# A nanobody on the long loop of a DUF3168 protein

The surface covered by the nanobody centered on a long loop, hydrophobic at its start and polar farther along, with a helix on one side and β-strands on the other. It belonged to a DUF3168 domain-containing protein from an unclassified Symbiopectobacterium, and the sequence used may be only one domain.

Target: MTETDIHPLIAGIANGNVYPYIIPLNSEGEPAISPPWVVFSFVSQLSADVLCGPAETTSSVQFDIYAKTIAQARDIRSAVIAAVSPLAPAHQMLTQEFDTETALYRATAELQFID

Starting nanobody: QVQLQESGGGLVQAGGSLRLSCAASGNTSGILFMGWYRQAPGKERELVASIFHEFGTAYADSVKGRFTISRDNAKNTVYLQMNSLKPEDTAVYYCAAVKLEGNDPVILLKKKPLYWGQGTQVTVSS

The predicted pose of the binder on its target:
Amino acid sequence: MTETDIHPLIAGIANGNVYPYIIPLNSEGEPAISPPWVVFSFVSQLSADVLCGPAETTSSVQFDIYAKTIAQARDIRSAVIAAVSPLAPAHQMLTQEFDTETALYRATAELQFID
Amino acid sequence: QVQLQESGGGLVQAGGSLRLSCAASGNTSGILFMGWYRQAPGKERELVASIFHEFGTAYADSVKGRFTISRDNAKNTVYLQMNSLKPEDTAVYYCAAVKLEGNDPVILLKKKPLYWGQGTQVTVSS
Repeated sequence: MTETDIHPLIAGIANGNVYPYIIPLNSEGEPAISPPWVVFSFVSQLSADVLCGPAETTSSVQFDIYAKTIAQARDIRSAVIAAVSPLAPAHQMLTQEFDTETALYRATAELQFID
Repeated sequence: QVQLQESGGGLVQAGGSLRLSCAASGNTSGILFMGWYRQAPGKERELVASIFHEFGTAYADSVKGRFTISRDNAKNTVYLQMNSLKPEDTAVYYCAAVKLEGNDPVILLKKKPLYWGQGTQVTVSS
């Protein structure tokens, strides 16, 4: 599984502000887009043998949603989780925090995908 | 370190085309995106186009439909195809890259330093 399996499912969320790993930056190295946005990253990939057929790969993908309010961040996270449901993710871990440097809320979902 | 070398700038008449190239060399592992920026006389440097790894392109509104960013991963080279050029496109064009090093956070919450090329002049005459 790669970024090309995830991005098309969520590309319309957050007004299209969905990027792998990092958002567009201005010349000062700061965000060139306005919140809300979604960043997703493959945080680990593990291959395991199976009894029959090719080895299975488990991918842990972290989705981070940045928004000006916690309610908006949570709503967008829910939309992301619904959008990736055709891939049958497992092991859902949800967290939220406030980033004082950007004055934005971050809602996070870490999901596991087996393929 | 990453070194970026631009080429392809020059003088062109309005309505014409140019293709800019940016070759990345040195320690290129960990580059997250590469982009083109431009700075017109008396103005701040602005993002023109960016490309994220295998996909994910972004363009400034002023160049949408006229400029196309592309990448040749085998050559570590990024291109900017500029069509239907206008006098207001006159600027120094800079290639830039963002690289994660070590255990830097993947998610950008603070200012990230960019690696810059030397710049290439594009002049569009009326």

Every structure and binding effect here was a computed estimate, and none was measured. Residues are numbered sequentially along each chain, without an antibody numbering scheme. Each candidate was made from, and compared with, the best design up to that point, called the reference.

## The loop's hydrophobic stretch and its flanks

F33H+F52K+A58F+V98S was predicted to be severely damaging. In the starting design, Phe52 of CDR2 lay across the target's Tyr19, Pro20, Ile22, Ile23 and Pro24. The binder's Phe33 and Val98 both met target Ile22 and Leu25, while its Ala58 only grazed Tyr19 and Pro24. The candidate could not be placed reliably on the target. Three polar or charged side chains facing a greasy surface were a plausible cause, though no single mutation could be blamed.

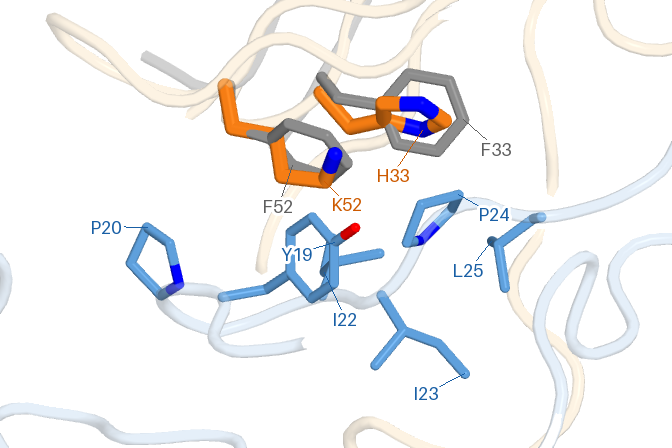
F52K and F33H beside target Tyr19, Pro20 and Ile22 to Leu25, with old side chains in gray, new ones in orange and target residues in blue. Dashes in these pictures mark polar contacts in a single prediction; only those that persist from model to model count as bonds in the text.

With F55S+K111H, predicted binding was much weaker. Phe55 of CDR2 had rested against the target's helix at Glu3, Thr4 and His7, and against Pro20. Lys111 of CDR3 had run along target Glu28 to Glu30, forming a salt bridge with Glu28. No dependable complex emerged. Serine offers little surface and histidine is mostly uncharged, so the pair may have loosened both ends of the interface.

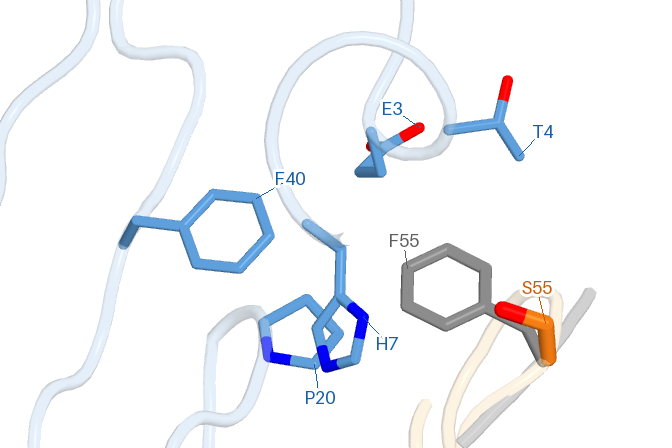
F55S, laid onto the earlier design's pose, near target Glu3, Thr4, His7 and Pro20.

L32F+F33L+F52E+V98G made a far poorer predicted binder. All four original side chains had touched target Ile22, and the candidate's position was too uncertain to assign new contacts. Glutamate at 52 would have brought a charge to the hydrophobic stretch, and glycine at 98 would have removed a side chain from it. Either could have contributed.

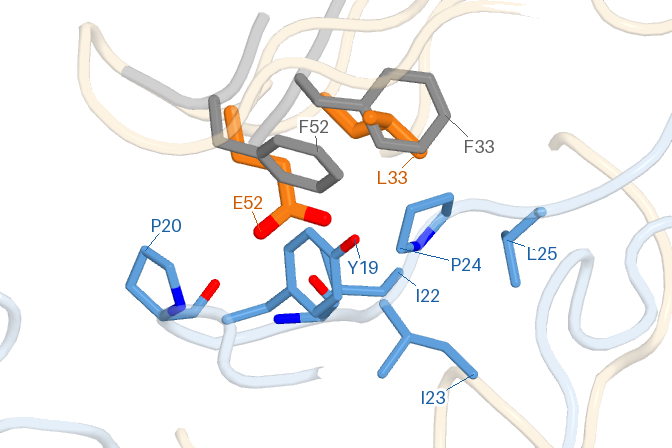
F52E and F33L near target Tyr19, Pro20 and Ile22 to Leu25.

## The strands and the helix

L109G was predicted to be tolerated. Leu109 of CDR3 had leaned on target Tyr66 and Asp99, whereas glycine merely brushed Glu101 and Thr102. The leucine's contacts apparently contributed little. The starting design remained the reference.

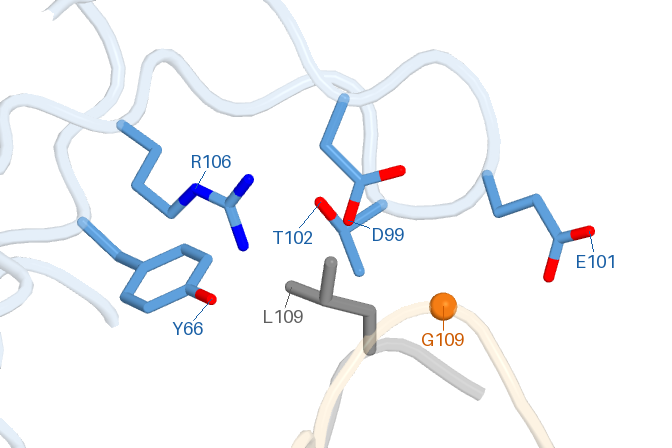
L109G near target Tyr66, Asp99, Glu101 and Thr102.

G56V was predicted to bind far better. Gly56 of CDR2 had made no lasting contact, but valine reached the target's His7, Tyr19 and Pro20. A small, branched hydrocarbon suits a space bordered by three rings, and it probably filled one that glycine had left empty. Nearby, the binder's His53 gained contact and a hydrogen bond with target Glu3, while its Phe55 lost Pro20. This candidate became the reference.

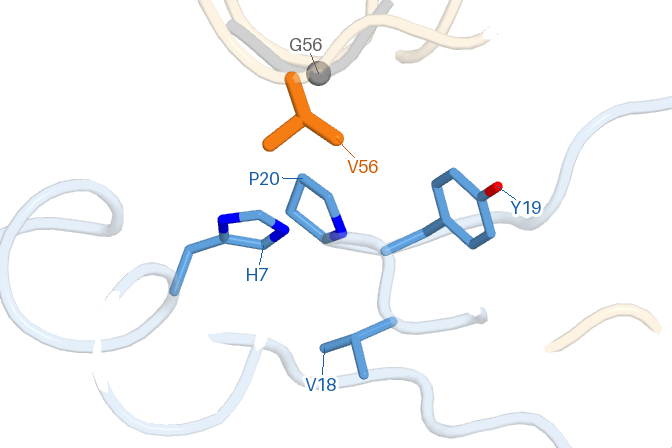
G56V beside target His7, Val18, Tyr19 and Pro20.

## The CDRs around Ile22 and Leu25

F33Q+L108F left predicted binding essentially unchanged. In the new reference, Phe33 of CDR1 only skimmed target Ile22, Pro24 and Leu25, and glutamine did likewise, adding Ile23. Neither side chain at CDR3 position 108 held a steady contact. The binder's Ala58, Val98 and Lys112 gained contacts with the loop, while His53 lost its hydrogen bond to target Glu3. Position 33 could evidently accept a polar residue here.

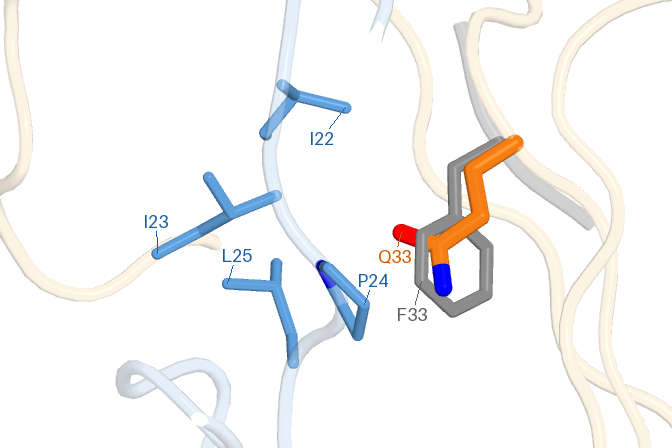
F33Q near target Ile22, Ile23, Pro24 and Leu25.

F33I+L114F was predicted to bind much worse. Ile33 settled against target Ile22. In CDR3, Leu114 had lightly touched target Asn26 to Gly29, and phenylalanine pressed on Leu25 and Gly29. Despite these closer contacts, the backbone hydrogen bond between the binder's Lys112 and target Gly29 disappeared. The larger ring may have pushed the two backbones out of alignment, but neither mutation was tested alone.

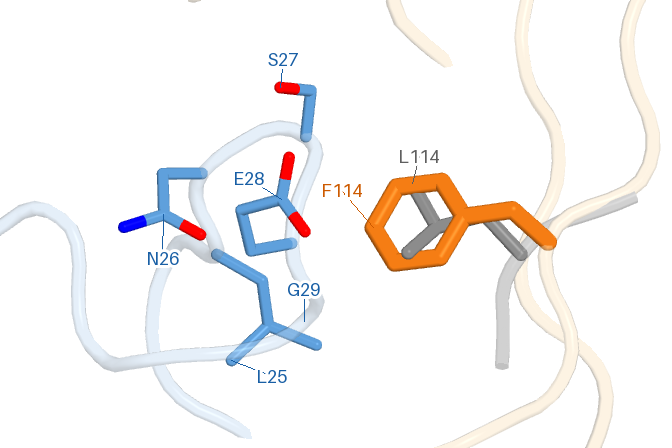
L114F near the target segment from Leu25 to Gly29.

For L32K+A58V+V98E+L109G, predicted binding was far weaker. The binder's Leu32 had contacted target Tyr21 and Ile22, and its Ala58 had contacted Tyr19. Val98 had made light contact with target Ile22 and Leu25, and Leu109 with Tyr66, Asp99 and Glu101. The candidate found no well-defined binding position. Since L109G had been tolerated in the starting design, the two new charges near target Ile22 were likelier causes.

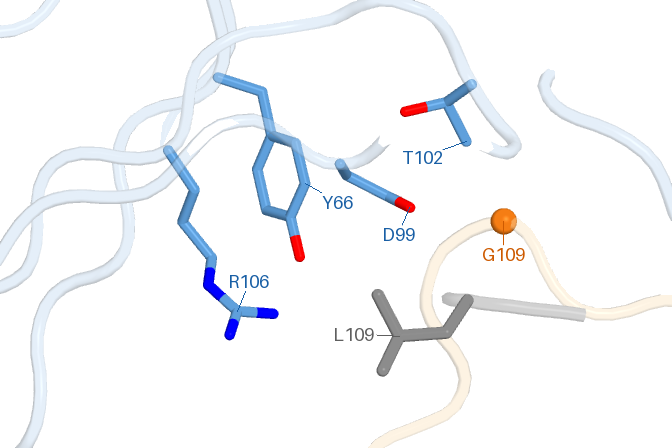
L109G, laid onto the earlier design's pose, near target Tyr66, Asp99, Thr102 and Arg106.

L32V was neutral for predicted binding. Valine kept the leucine's contacts with target Tyr21 and Ile22, and the binder's Leu100 also came against Tyr21. A shorter hydrophobic side chain seemed sufficient at this CDR1 position.

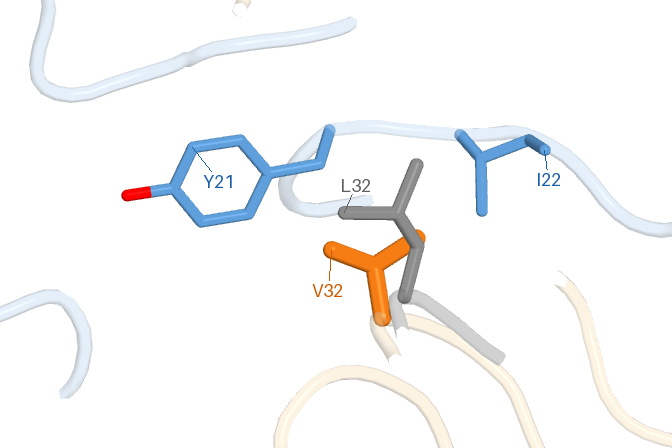
L32V beside target Tyr21 and Ile22.

F52Y was predicted to bind about as well as the reference. Tyrosine covered the same five target residues as phenylalanine: Tyr19, Pro20, Ile22, Ile23 and Pro24. The ring presumably preserved the fit, and the hydroxyl formed no hydrogen bond with the target.

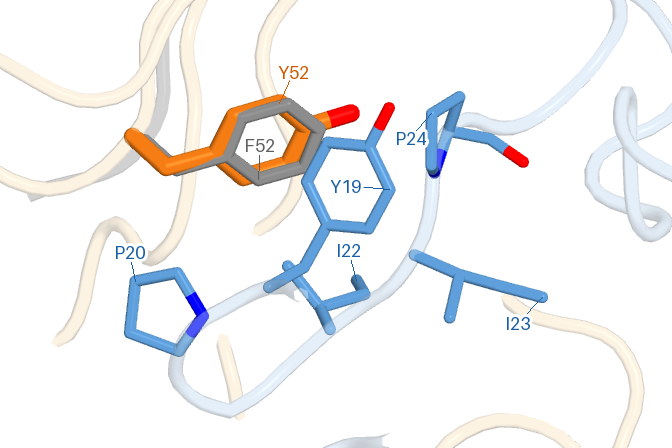
F52Y against target Tyr19, Pro20, Ile22, Ile23 and Pro24.

F52L+L108F was likewise predicted to be tolerated. Leu52 lost target Pro20 but kept the other four contacts. Phe108 reached target Ile22 and Val39, where leucine had had no steady partner. Position 52 thus seemed to need hydrophobic surface more than an aromatic ring, although Phe108 may have offset a small loss. The reference still carried only G56V.

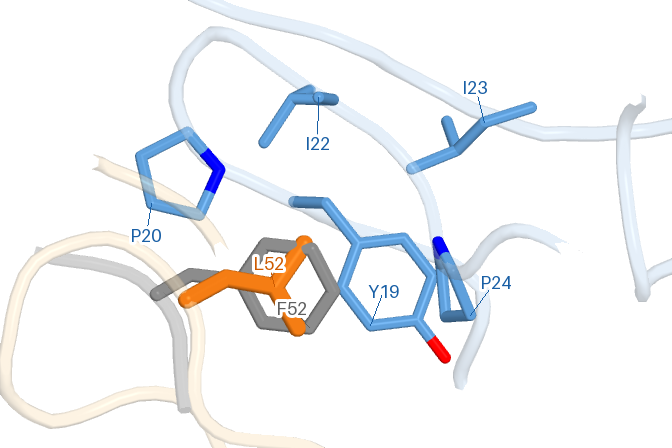
F52L against target Tyr19, Pro20, Ile22, Ile23 and Pro24.

F33Y+K112Y was predicted to be advantageous. Where Phe33 had sat loosely, Tyr33 fitted against target Ile22, Pro24 and Leu25 and hydrogen-bonded to the Leu25 backbone. Tyr112 kept the lysine's contact with target Leu25 and its backbone bond to Gly29, and added Ile22. The binder's Leu114 also closed on target Ser27 and Gly29. Tyrosine suits a loop that exposes both hydrocarbon and backbone groups, but the gain could not be divided between the two mutations. Both entered the reference.

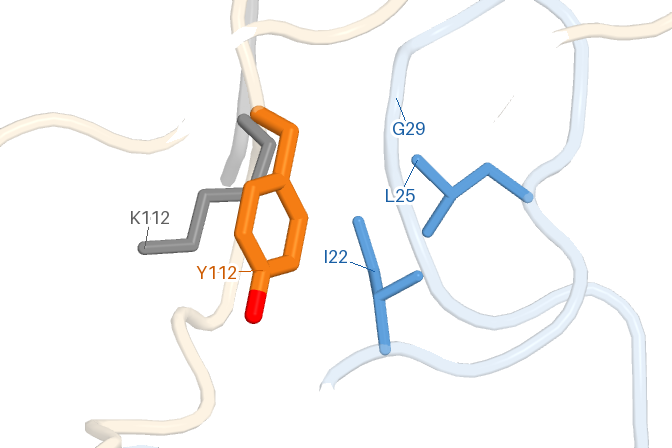
K112Y beside target Ile22, Leu25 and Gly29.

## The rim of the interface and the loop beside it

E54L made no appreciable difference to predicted binding. Neither glutamate nor leucine at this CDR2 position stayed in contact with the target, which probably explained why the charge was dispensable.

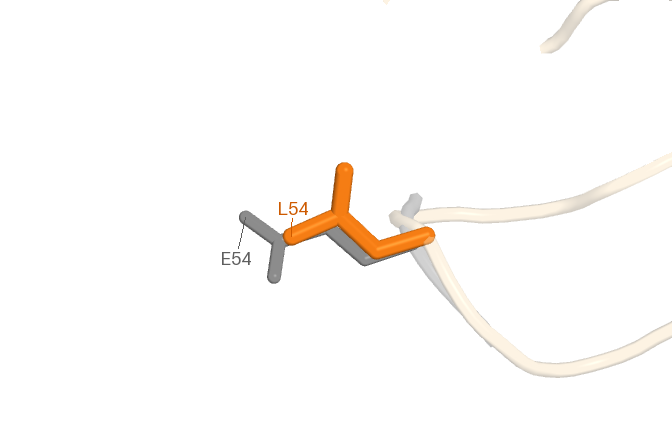
E54L, with no target residue close enough to be drawn.

Y33M+K110N was a comparable predicted binder. Met33 gave up the tyrosine's hydrogen bond and kept only a glancing contact with target Ile22. Asn110 of CDR3, like the lysine, hovered near target Gly29, Glu30 and Glu101, though it no longer reached Pro31. The lack of a penalty suggested that Tyr33's hydrogen bond was not essential, and hinted that Tyr112 had mattered in the earlier gain.

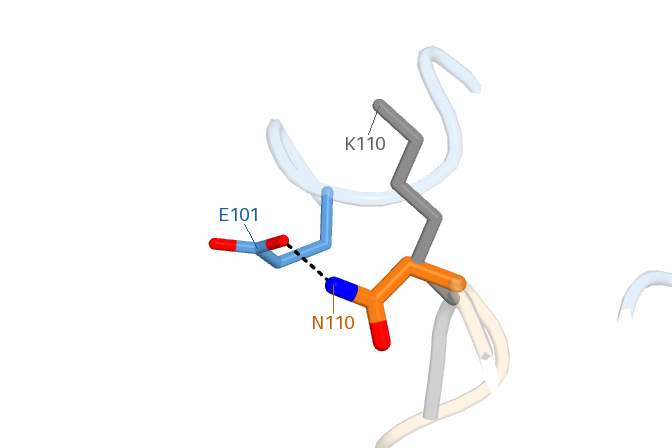
K110N near target Glu101.

Y33R+F52W+L109F+K111L was predicted to bind worse. Arg33 touched target Ile22 and Pro24 and hydrogen-bonded to the Ile22 backbone, but lost Leu25. Trp52 shifted to target Glu3, Pro20 and Tyr21, leaving Tyr19 and Ile22 to Pro24, and the binder's His53 lost its hold on Glu3. Phe109 gained target Asp99 and Thr102, while Leu111 touched only Gly29 and could not retain the Glu28 salt bridge. An oversized residue at 52 and the lost charge pair were both plausible causes.

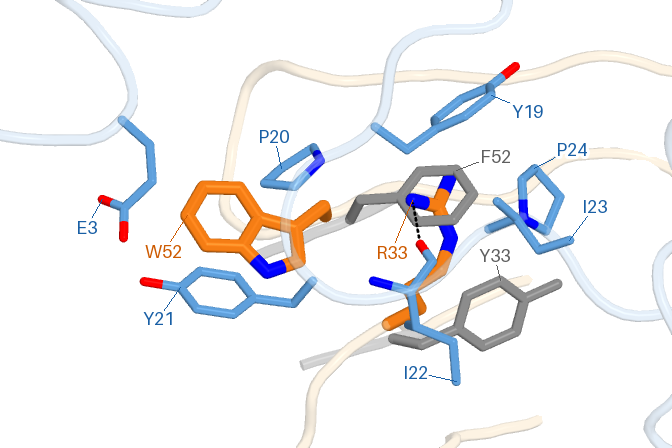
F52W and Y33R near target Glu3 and Tyr19 to Pro24.

With D104Q+K110R, predicted binding held level. CDR3 position 104 had no steady partner before or after. Arg110 lay against target Glu101, with a hydrogen bond through the binder's backbone, where lysine had made only light contact. This closer approach at the rim apparently added little.

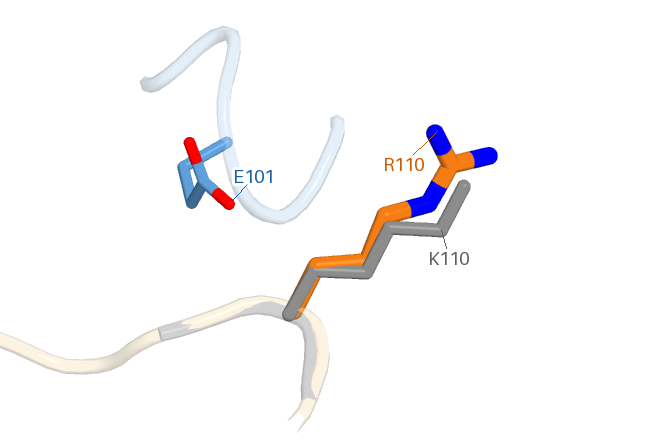
K110R beside target Glu101.

Y33H+S50L+V106T+L109F was a poorer predicted binder. His33 only grazed target Ile22 and Ile23 and lost the bond to Leu25. The other three made firmer contacts than their predecessors: Leu50 with target Pro24, Thr106 with Arg106, and Phe109 with Pro31 and Thr102. Meanwhile the binder's Tyr37, Val98 and Lys111 lost packing against target Leu25, Ile22 and Glu28, respectively. Because Met33 had been tolerated without the hydrogen bond, a wider loosening along the loop was the likelier explanation.

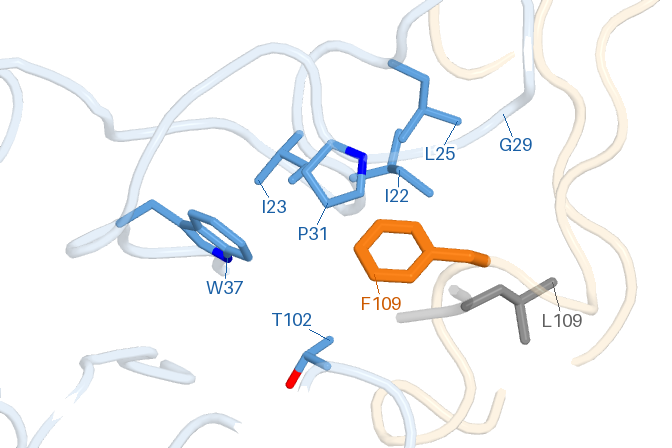
L109F with target Pro31, Thr102 and surrounding residues, including Ile22, Leu25 and Trp37.

For E54L+A58Y+I107S+L109R, predicted binding was stronger. Ala58 of CDR2 had touched only target Tyr19, whereas tyrosine spanned Tyr19, Pro24 and Ile33. Leu54 stayed clear of the target, Ser107 gained faint contacts with Tyr66 and Arg106, and Arg109, like the leucine, just brushed Glu101. The binder's Leu47 and Val106 also gained target Pro24 and Val43, respectively. Wider hydrophobic coverage by Tyr58 was the most plausible source of the gain, but it was not isolated. All four mutations were kept.

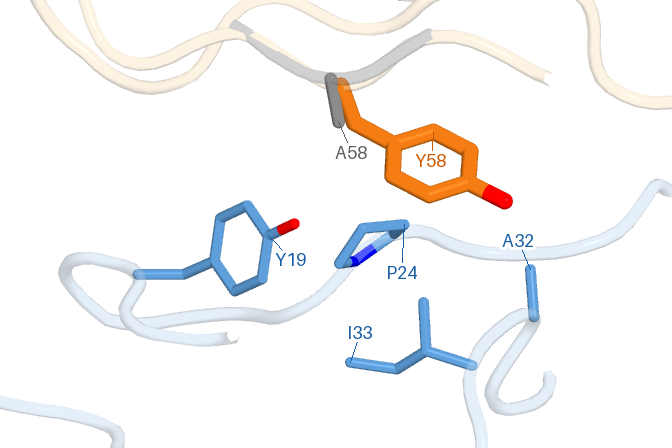
A58Y beside target Tyr19, Pro24, Ala32 and Ile33.

## The whole interface

The best design carried F33Y+E54L+G56V+A58Y+I107S+L109R+K112Y. It was predicted to bind far better than the starting nanobody, with a confidently modelled interface.

Final nanobody: QVQLQESGGGLVQAGGSLRLSCAASGNTSGILYMGWYRQAPGKERELVASIFHLFVTYYADSVKGRFTISRDNAKNTVYLQMNSLKPEDTAVYYCAAVKLEGNDPVSLRKKYPLYWGQGTQVTVSS

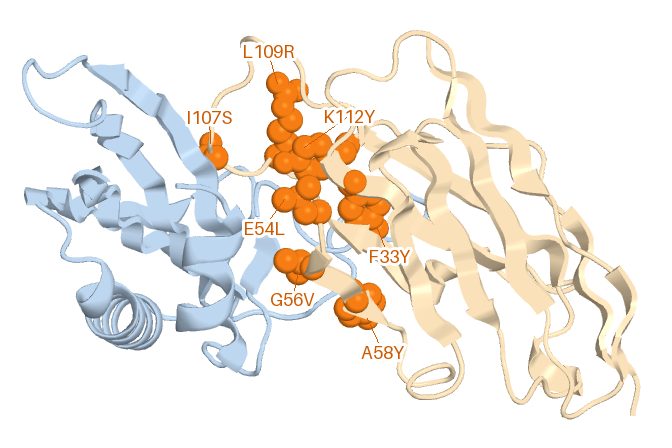
The final complex, with the target in pale blue, the binder in pale orange and side chains that differ from the start as orange spheres.

The predictions favored broad hydrophobic coverage of the target from Tyr19 to Leu25. The clearest single gain came from valine at binder position 56, against target His7, Tyr19 and Pro20. Position 52 suited phenylalanine, tyrosine or, alongside Phe108, leucine, and position 32 took leucine or valine. Tyrosines at 33, 58 and 112 extended the coverage, although each arrived with other mutations and position 33 also accepted glutamine or methionine.

Around this center, the binder's His53 and Phe55 met the helix, Val98 met target Ile22, and Leu108 reached Ile23, Trp37 and Tyr66. The binder's Tyr37, Arg45 and Tyr112 hydrogen-bonded to target Leu25, Ser27 and Gly29, respectively. Binder positions 54, 104, 109 and 110 appeared permissive.

The predictions disfavored combinations that put charge at binder positions 32, 52 or 98, enlarged 52 to tryptophan, stripped Phe55 and Lys111 together, or disturbed the backbone bond to target Gly29. New contacts at the rim did not make up for a looser hold on the loop.